User: How does a small helical binder grip a patch that is greasy in one spot, polar in another and positively charged in a third? That is the problem on this lipocalin-like domain protein from Enterococcus. I have two sequences to work from.
Target: MDTENHYNLVINDFKNKLYGEWTYTNSLADGMDFYREISGISFKEDGTYSLKMTSNKGDTNGVISESNGSYKISENGVKQTLEGLTHYVDNYDDFAKQDTGFRANYIQVRFTSSDKEATTGIYIYPNGHLTFENPGLLFNENVTGLSQFEKF
Starting binder: GAEERLKRTLLSFMEFRKKQPEPVQRLMKDHIDMLRDVLMAVPDEEIQRKMEEALRAMLKEAEEYPEAAELIREAMQ

Folding the sequences together gives this model.
Amino acid sequence: MDTENHYNLVINDFKNKLYGEWTYTNSLADGMDFYREISGISFKEDGTYSLKMTSNKGDTNGVISESNGSYKISENGVKQTLEGLTHYVDNYDDFAKQDTGFRANYIQVRFTSSDKEATTGIYIYPNGHLTFENPGLLFNENVTGLSQFEKF
Amino acid sequence: GAEERLKRTLLSFMEFRKKQPEPVQRLMKDHIDMLRDVLMAVPDEEIQRKMEEALRAMLKEAEEYPEAAELIREAMQ
């Protein structure tokens, strides 16, 4: 199997995990005013994404951010994905040792919308959760690298 | 009152969580979400009872994390 076919298999595996809708719900406070922000992003097989953030701060639920566009896996992301298998701590050593093929757990993704472009890494963990390396490029300051998105 | 105590506990948990590594971050998010649900859905006269039930359940989940367990025990007083 040549190297390019191997990388394509790894990337297709990651894409199969990535496709769908991901949600992170955050409980927040402004003084003694408690509210929630819900951050959502969907990845479609056609290479498009939809991102929406909503908040119930104040009287009514409202959209506070929205972004739609295309996404593309960067070439450097493929290389880092293969190397990233050895960077998972503790719970992934058996995964890396026993898998006869690489499974992608990290990939760099370029997002392009009408008014901006952003590149960030994406981790998908064995428990099925997703985190962003630099979520501030897509979301607000309340979404961090520790914010675990769950798939519906 | 009980509502004010619950709000102060929520703020304390939120501040503690910000400083924590991944396993405790996830645990405390669940705990914060549970206390927020009490604040938003439970009638005032039941808040203390529901809060105490939630804190006892949280303490069991936090047994292997001494700092989180201590924070929960403090909130129970």
């Amino acid at each position: 199997m040549d190297t390019e076919n191997h990388y394509n298999l790894v990337i297709n595996d990651f894409k199969n995990k990535l496709y769908g809708e991901w949600t992170y719900t955050n409980s927040l406070a402004d003084g003694m005013d408690f509210y929630r922000e819900i951050s959502g992003i969907s990845f479609k097989e056609d290479g498009t994404y939809s991102l929406k953030m909503t908040s119930n701060k104040g009287d009514t639920n409202g959209v506070i951010s929205e972004s739609n566009g295309s996404y593309k896996i960067s070439e450097n992301g493929v290389k880092q994905t293969l190397e990233g298998l050895t960077h998972y701590v503790d719970n992934y050593d058996d995964f890396a040792k026993q898998d006869t093929g690489f499974r992608a757990n990290y990939i760099q993704v370029r997002f392009t919308s009408s008014d901006k472009e952003a590149t960030t890494g994406i981790y998908i963990y064995p428990n099925g959760h997703l985190t962003f390396e630099n979520p501030g490029l897509l979301f607000n300051e309340n979404v961090t690298g520790l914010s675990q998105f769950e798939k519906f | 009152g009980a509502e004010e105590r619950l709000k102060r506990t929520l703020l304390s948990f939120m501040e503690f969580r910000k400083k924590q590594p991944e396993p405790v971050q996830r645990l405390m998010k669940d705990h914060i979400d549970m206390l927020r649900d009490v604040l938003m859905a439970v009638p005032d006269e039941e808040i203390q009872r529901k809060m105490e039930e939630a804190l006892r359940a949280m303490l069991k989940e936090a047994e292997e994390y001494p700092e989180a367990a201590e924070l929960i025990r403090e909130a129970m007083q």

Advisor: The patch lies on strands and loops. The target's M32, F34 and L146 are nonpolar, S27 and Q148 are polar, and R36 is positively charged. The binder covers it with its first two helices. Everything I can tell you, structures and binding effects alike, is computed, and only experiments could confirm it. A mutation joins the template only if it is predicted to beat it.

User: Before I order K7R, tell me: does it hurt binding to the target?

Advisor: Yes, predicted binding suffers. K7, on helix 1, lies against the target's M32 and F34. R7 keeps both contacts and adds a hydrogen bond to the backbone of M32, with the same positive charge. The contacts therefore don't explain the loss. The template keeps K7.

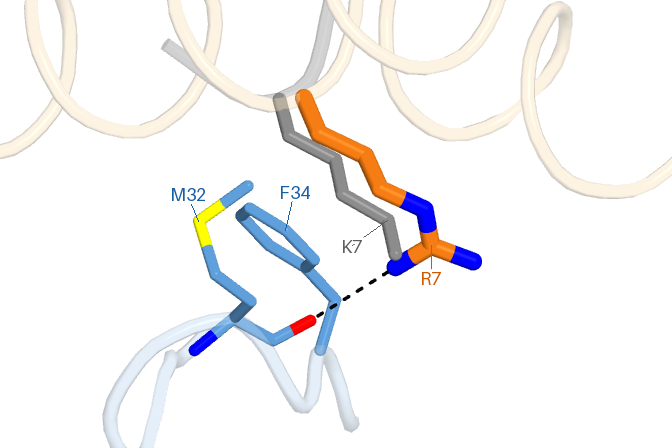
K7R in close-up, with the old side chain in gray, the new one in orange and the target's M32 and F34 in blue. These views use one predicted model apiece and draw its polar contacts as dashes; a bond that most other predictions lack is treated as absent in the text.

User: Does D33Q impair binding?

Advisor: Yes, and the predicted loss is large. D33, on helix 2, hydrogen-bonds to the target's S27. With Q33 the model finds no placement it trusts, so there are no new contacts to read. Glutamine is polar but uncharged, so the missing negative charge may be part of the problem. D33 stays.

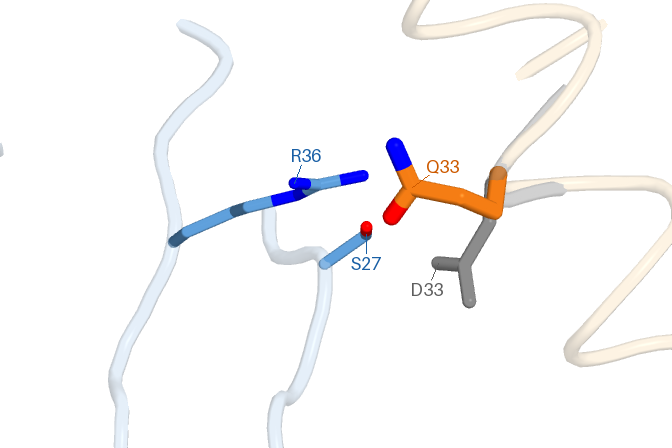
D33Q laid onto the earlier design's pose, with the target's S27 and R36.

User: I'd like to know whether the R26L variant is expected to keep, gain or lose binding.

Advisor: It is expected to gain. R26, on helix 2, rests against the target's polar Q148, whereas L26 rests against the nonpolar L146. A likely reason is that leucine suits a greasy neighbor better than a charged side chain does. The binder's R36 also picks up a contact with the target's S27. R26L joins the template.

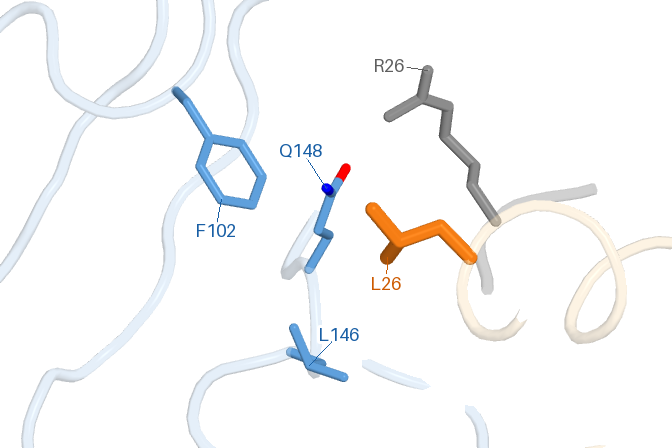
R26L in close-up, with the target's F102, L146 and Q148.

User: On that new template, where does K29R stand in terms of binding the target?

Advisor: Far behind it, by prediction. K29, on helix 2, touches the target's Y24 and hydrogen-bonds to the backbone of T25. Arginine has the same charge, yet the model cannot place the R29 variant with confidence. Charge alone evidently doesn't secure this position, and arginine's larger head group may fit less well. K29 stays.

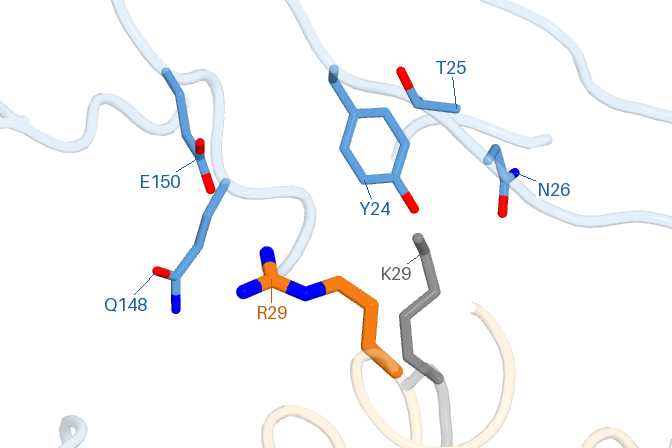
K29R in close-up, with the target's Y24, T25, N26, Q148 and E150.

User: Does L11S hurt binding?

Advisor: Yes, severely, according to the model. L11, on helix 1, contacts the target's G31, M32 and F34. S11 leaves the complex without a reliable predicted pose. Serine is small and polar, so it probably offers too little nonpolar surface to M32 and F34. The template keeps L11.

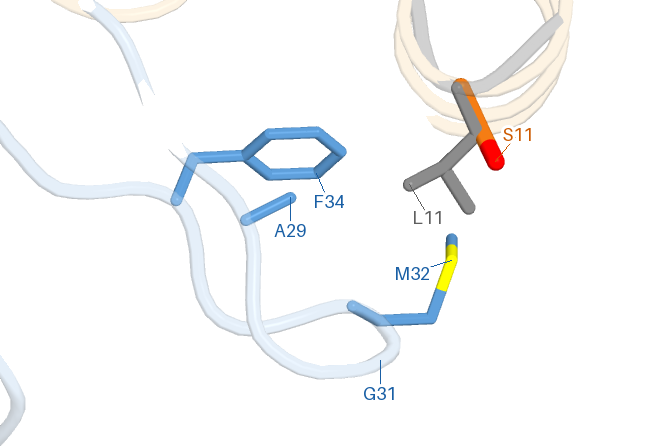
L11S laid onto the earlier design's pose, with the target's A29, G31, M32 and F34.

User: And E22I, does that impair binding?

Advisor: Yes, it is predicted to be far worse. In the current template, E22 at helix 2 lies against the target's L146, and I22 does the same. Isoleucine should suit a nonpolar neighbor, so the listed contact doesn't account for the drop. What disappears is a negative charge, though no contact shows what that charge does. E22 remains.

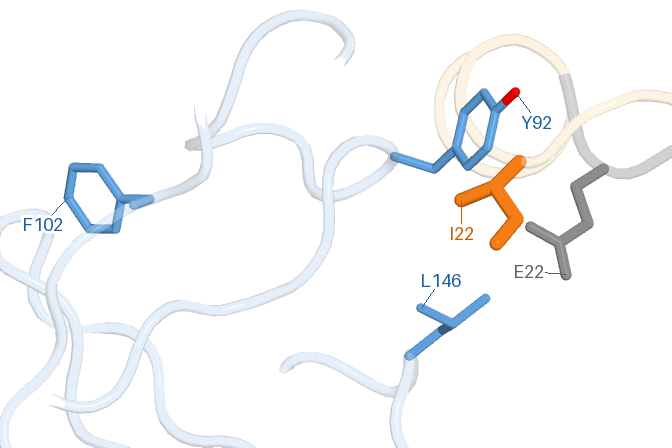
E22I in close-up, with the target's Y92, F102 and L146.

User: Would the smaller E22V be expected to keep, gain or lose binding?

Advisor: To lose it, though the predicted loss is plain rather than large. V22 also keeps the contact with the target's L146, so once more the contacts are silent about the cause. Like isoleucine, valine removes the negative charge, which remains only a possible reason. The template is unchanged.

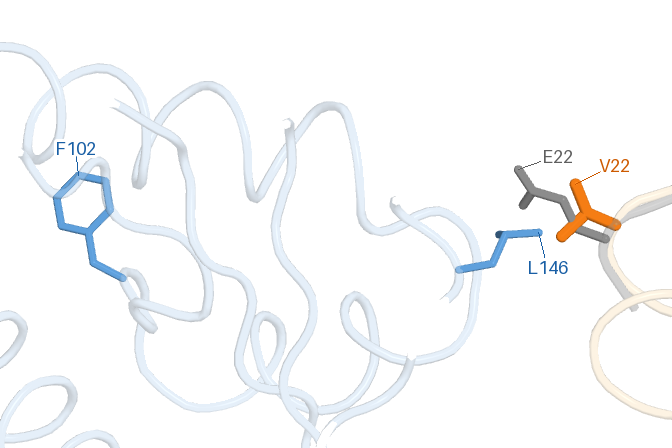
E22V in close-up, with the target's F102 and L146.

User: Where does R8L stand relative to the template?

Advisor: Far behind, the model says. That is hard to explain, because R8 on helix 1 only grazes the target's M32. With L8 there is no dependable pose to compare. The mutation swaps a positive charge for a nonpolar side chain, but the contacts don't show why that should cost so much. R8 stays.

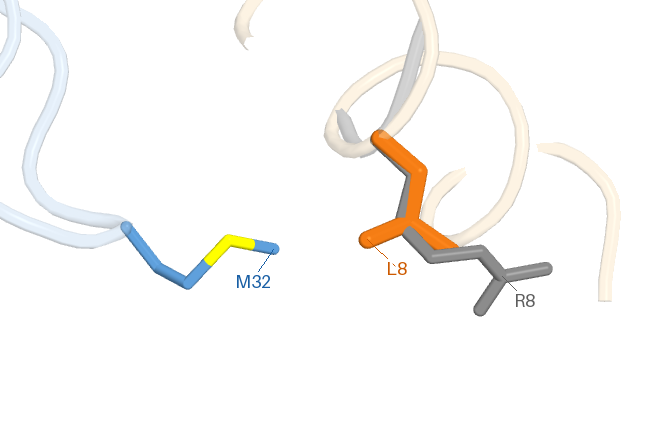
R8L laid onto the earlier design's pose, with the target's M32.

User: L39W adds a large aromatic ring. Does it hurt binding?

Advisor: Yes, with a large predicted loss. L39, on helix 2, sits against the target's F34. Tryptophan is nonpolar enough for such a neighbor, but the model no longer settles on a believable complex. Size is the likelier obstacle: the bulkier ring may not fit where leucine does. L39 is kept.

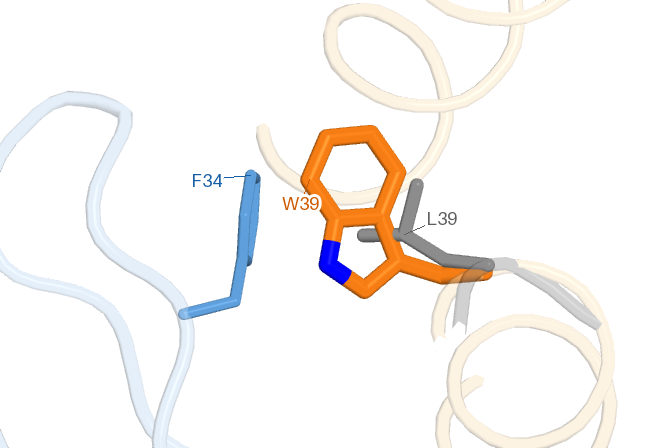
L39W laid onto the earlier design's pose, with the target's F34.

User: Does L10H impair binding?

Advisor: Yes, predicted binding drops sharply. L10, on helix 1, also rests on the target's F34, and H10 yields no pose worth trusting. Histidine is aromatic but much more polar than leucine, which probably makes it a poorer partner for a greasy ring. The template holds on to L10.

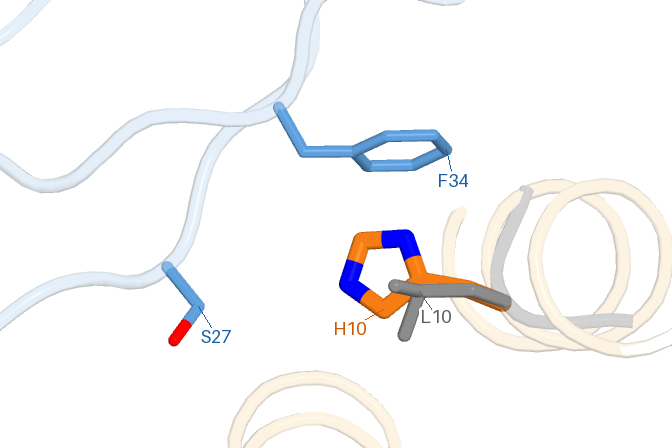
L10H laid onto the earlier design's pose, with the target's S27 and F34.

User: Back to position 22. Is E22W expected to keep, gain or lose binding?

Advisor: To lose a great deal of it. W22 keeps the target's L146 and adds Q148, while the binder's M14 gives up its contact with A29. More contact at this position evidently doesn't bring stronger predicted binding. Tryptophan's bulk may disturb the neighboring packing, and it too lacks glutamate's charge. E22 stays.

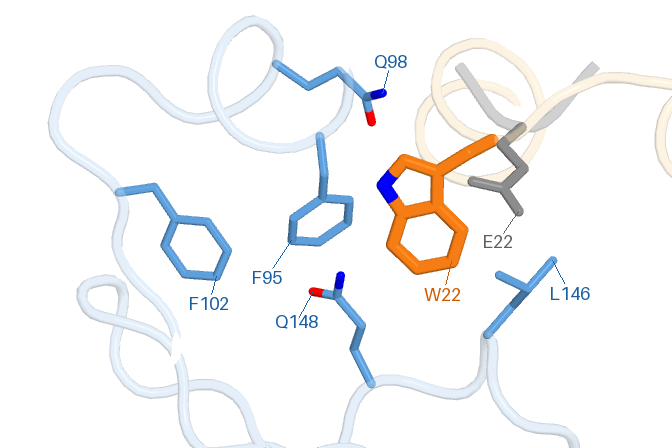
E22W in close-up, with the target's F95, Q98, F102, L146 and Q148.

User: Position 26 is now a leucine. Where does L26H stand against the template?

Advisor: Behind it, by prediction. H26 still touches the target's L146 and gains a hydrogen bond to Q148. That polar gain doesn't seem to make up for replacing leucine with a more polar side chain beside L146. L26 remains in the template.

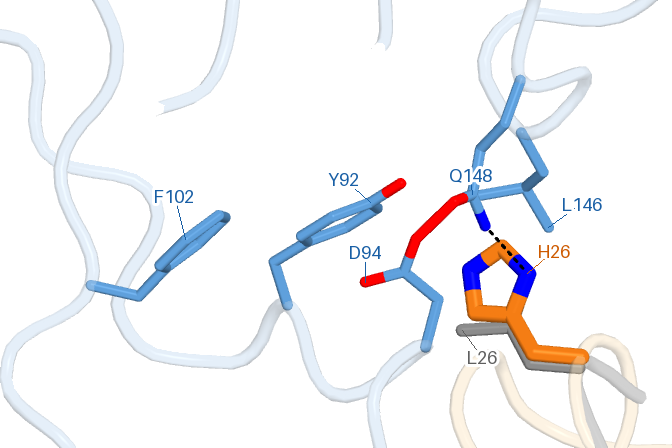
L26H in close-up, with the target's Y92, D94, F102, L146 and Q148.

User: L11M keeps the side chain nonpolar. Does it still hurt binding?

Advisor: Yes, and badly, in the model's estimate. L11 touches the target's G31, M32 and F34, but M11 gives no firm pose. Since methionine is nonpolar too, greasiness alone doesn't satisfy this position. Leucine's branched shape may matter, though that is a guess. L11 stays.

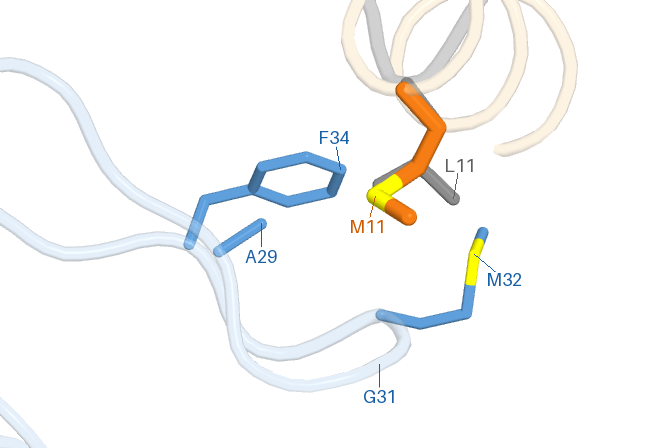
L11M in close-up, with the target's A29, G31, M32 and F34.

User: Does R36M, in the binder, impair binding?

Advisor: No, predicted binding improves greatly. The binder's R36, on helix 2, touches the target's S27 and R36, which sets two positive charges close together. M36 keeps both contacts and adds the target's F34 and Y35. Removing the repulsion while gaining nonpolar contact is the likely reason. The backbone of the binder's D33 also gains a hydrogen bond to the target's R36. R36M joins R26L in the template.

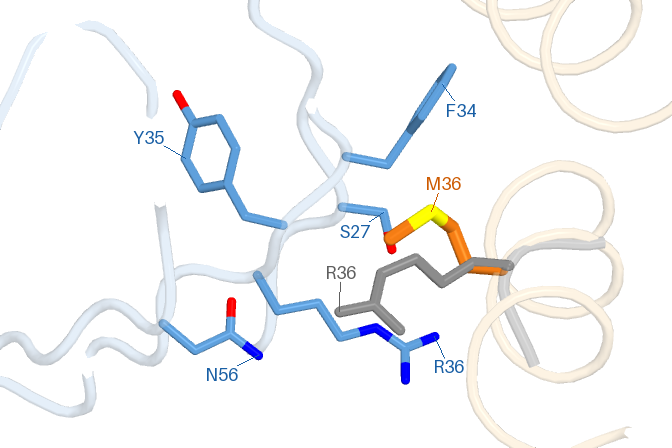
R36M in close-up, with the target's S27, F34, Y35, R36 and N56.

User: Is L10M expected to keep, gain or lose binding?

Advisor: To keep it, at about the template's level. M10 stays against the target's F34, as one nonpolar side chain replaces another. Nearby, the binder's L11 loses M32 and its M14 loses S27, yet the prediction hardly moves. With no gain to carry forward, the template keeps L10.

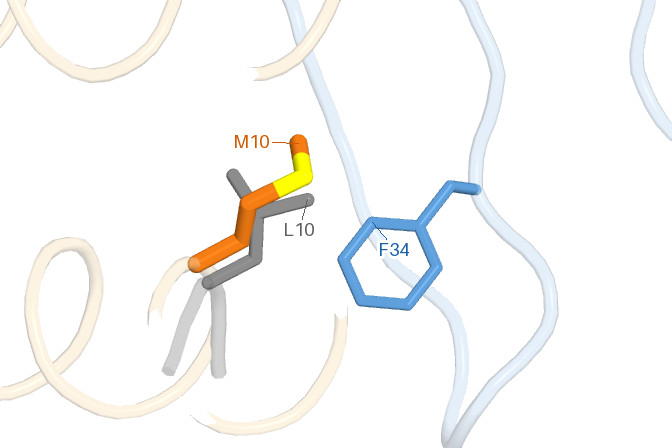
L10M in close-up, with the target's F34.

User: Where does K29V stand relative to the template?

Advisor: Behind it, as predicted. K29 touches the target's Y24 and hydrogen-bonds to the backbone of T25, while V29 holds no lasting contact. Elsewhere the binder's D33 gains a salt bridge with the target's R36, and its M40 reaches Y35. Those gains don't offset the loss, probably because valine is short and cannot form lysine's hydrogen bond. K29 stays.

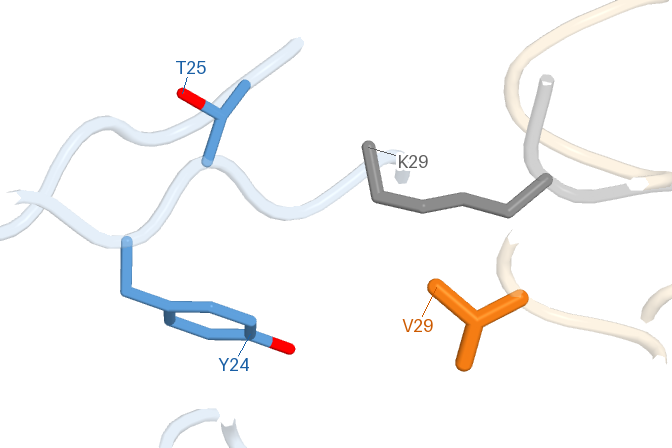
K29V in close-up, with the target's Y24 and T25.

User: Does D33S hurt binding?

Advisor: Yes, the model expects weaker binding. In the template, D33 hydrogen-bonds to the target's S27, and its backbone does so to R36. S33 keeps the backbone bond and adds a side-chain bond to R36, but loses S27. Serine is also uncharged, so it probably suits the positive R36 less well than aspartate. D33 stays.

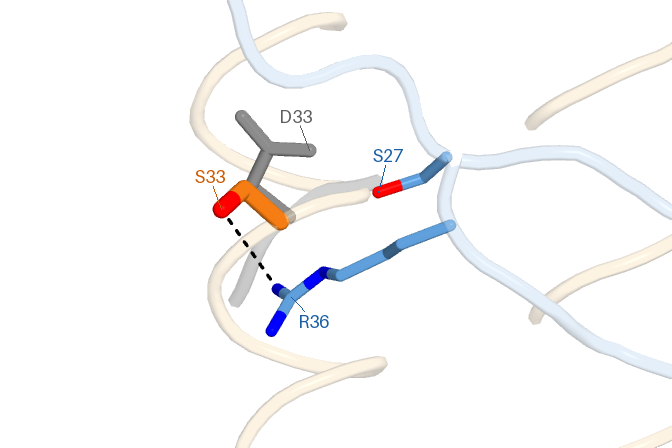
D33S in close-up, with the target's S27 and R36.

User: And D33W, does that impair binding?

Advisor: Yes, with a large predicted loss. W33 touches the target's T25 and R36 and keeps the backbone hydrogen bond to R36, and the binder's M40 gains Y35. The bond to S27 is gone, however, and so is the negative charge. A big aromatic side chain seems a poor substitute for both. D33 stays in the template.

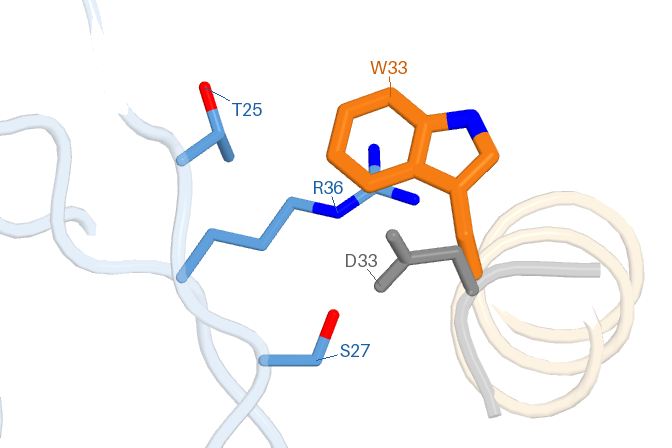
D33W in close-up, with the target's T25, S27 and R36.

User: So which design comes out best overall?

Advisor: The one carrying R26L and R36M together, predicted to bind far better than the starting design.
Best design: GAEERLKRTLLSFMEFRKKQPEPVQLLMKDHIDMLMDVLMAVPDEEIQRKMEEALRAMLKEAEEYPEAAELIREAMQ

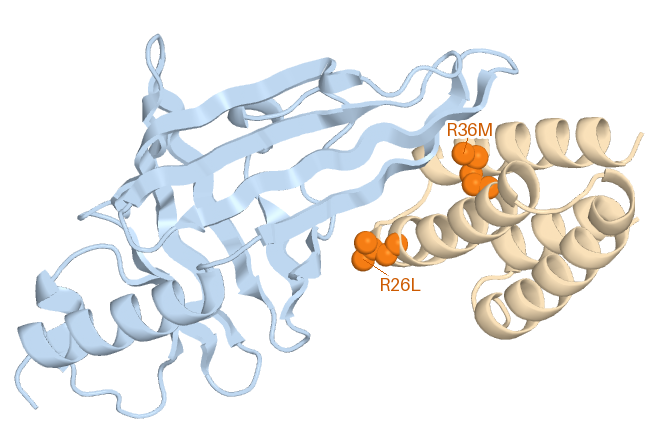
The whole complex, with the target in pale blue, the binder in pale orange and the side chains that differ from the start as orange spheres.

User: What does this target want from a binder, then?

Advisor: The predictions favor a nonpolar core around the target's F34. Leucine does well at binder positions 10, 11 and 39. Position 10 tolerates methionine but not histidine, position 11 accepts neither serine nor methionine, and position 39 rejects tryptophan.

Beside the target's L146, position 26 favors leucine over arginine or histidine. Position 22 favors glutamate over isoleucine, valine or tryptophan, for reasons the contacts leave open.

Around the target's R36, the predictions favor keeping positive charge away. Methionine beats arginine at position 36, and aspartate at 33 beats glutamine, serine and tryptophan. D37 forms a salt bridge with the target's R36, but no mutation tests it.

Position 29 favors lysine, which reaches Y24 and the backbone of T25. Neither arginine nor valine replaces it. Lysine at 7 and arginine at 8 also look best left alone, though the contacts don't say why.

What to avoid, then, is a positive charge facing the target's R36, polar side chains against F34 or L146, and extra bulk at positions 22, 33 and 39. An added contact or hydrogen bond is no guarantee either: K7R, E22W and L26H each gain one and are still predicted to bind less well.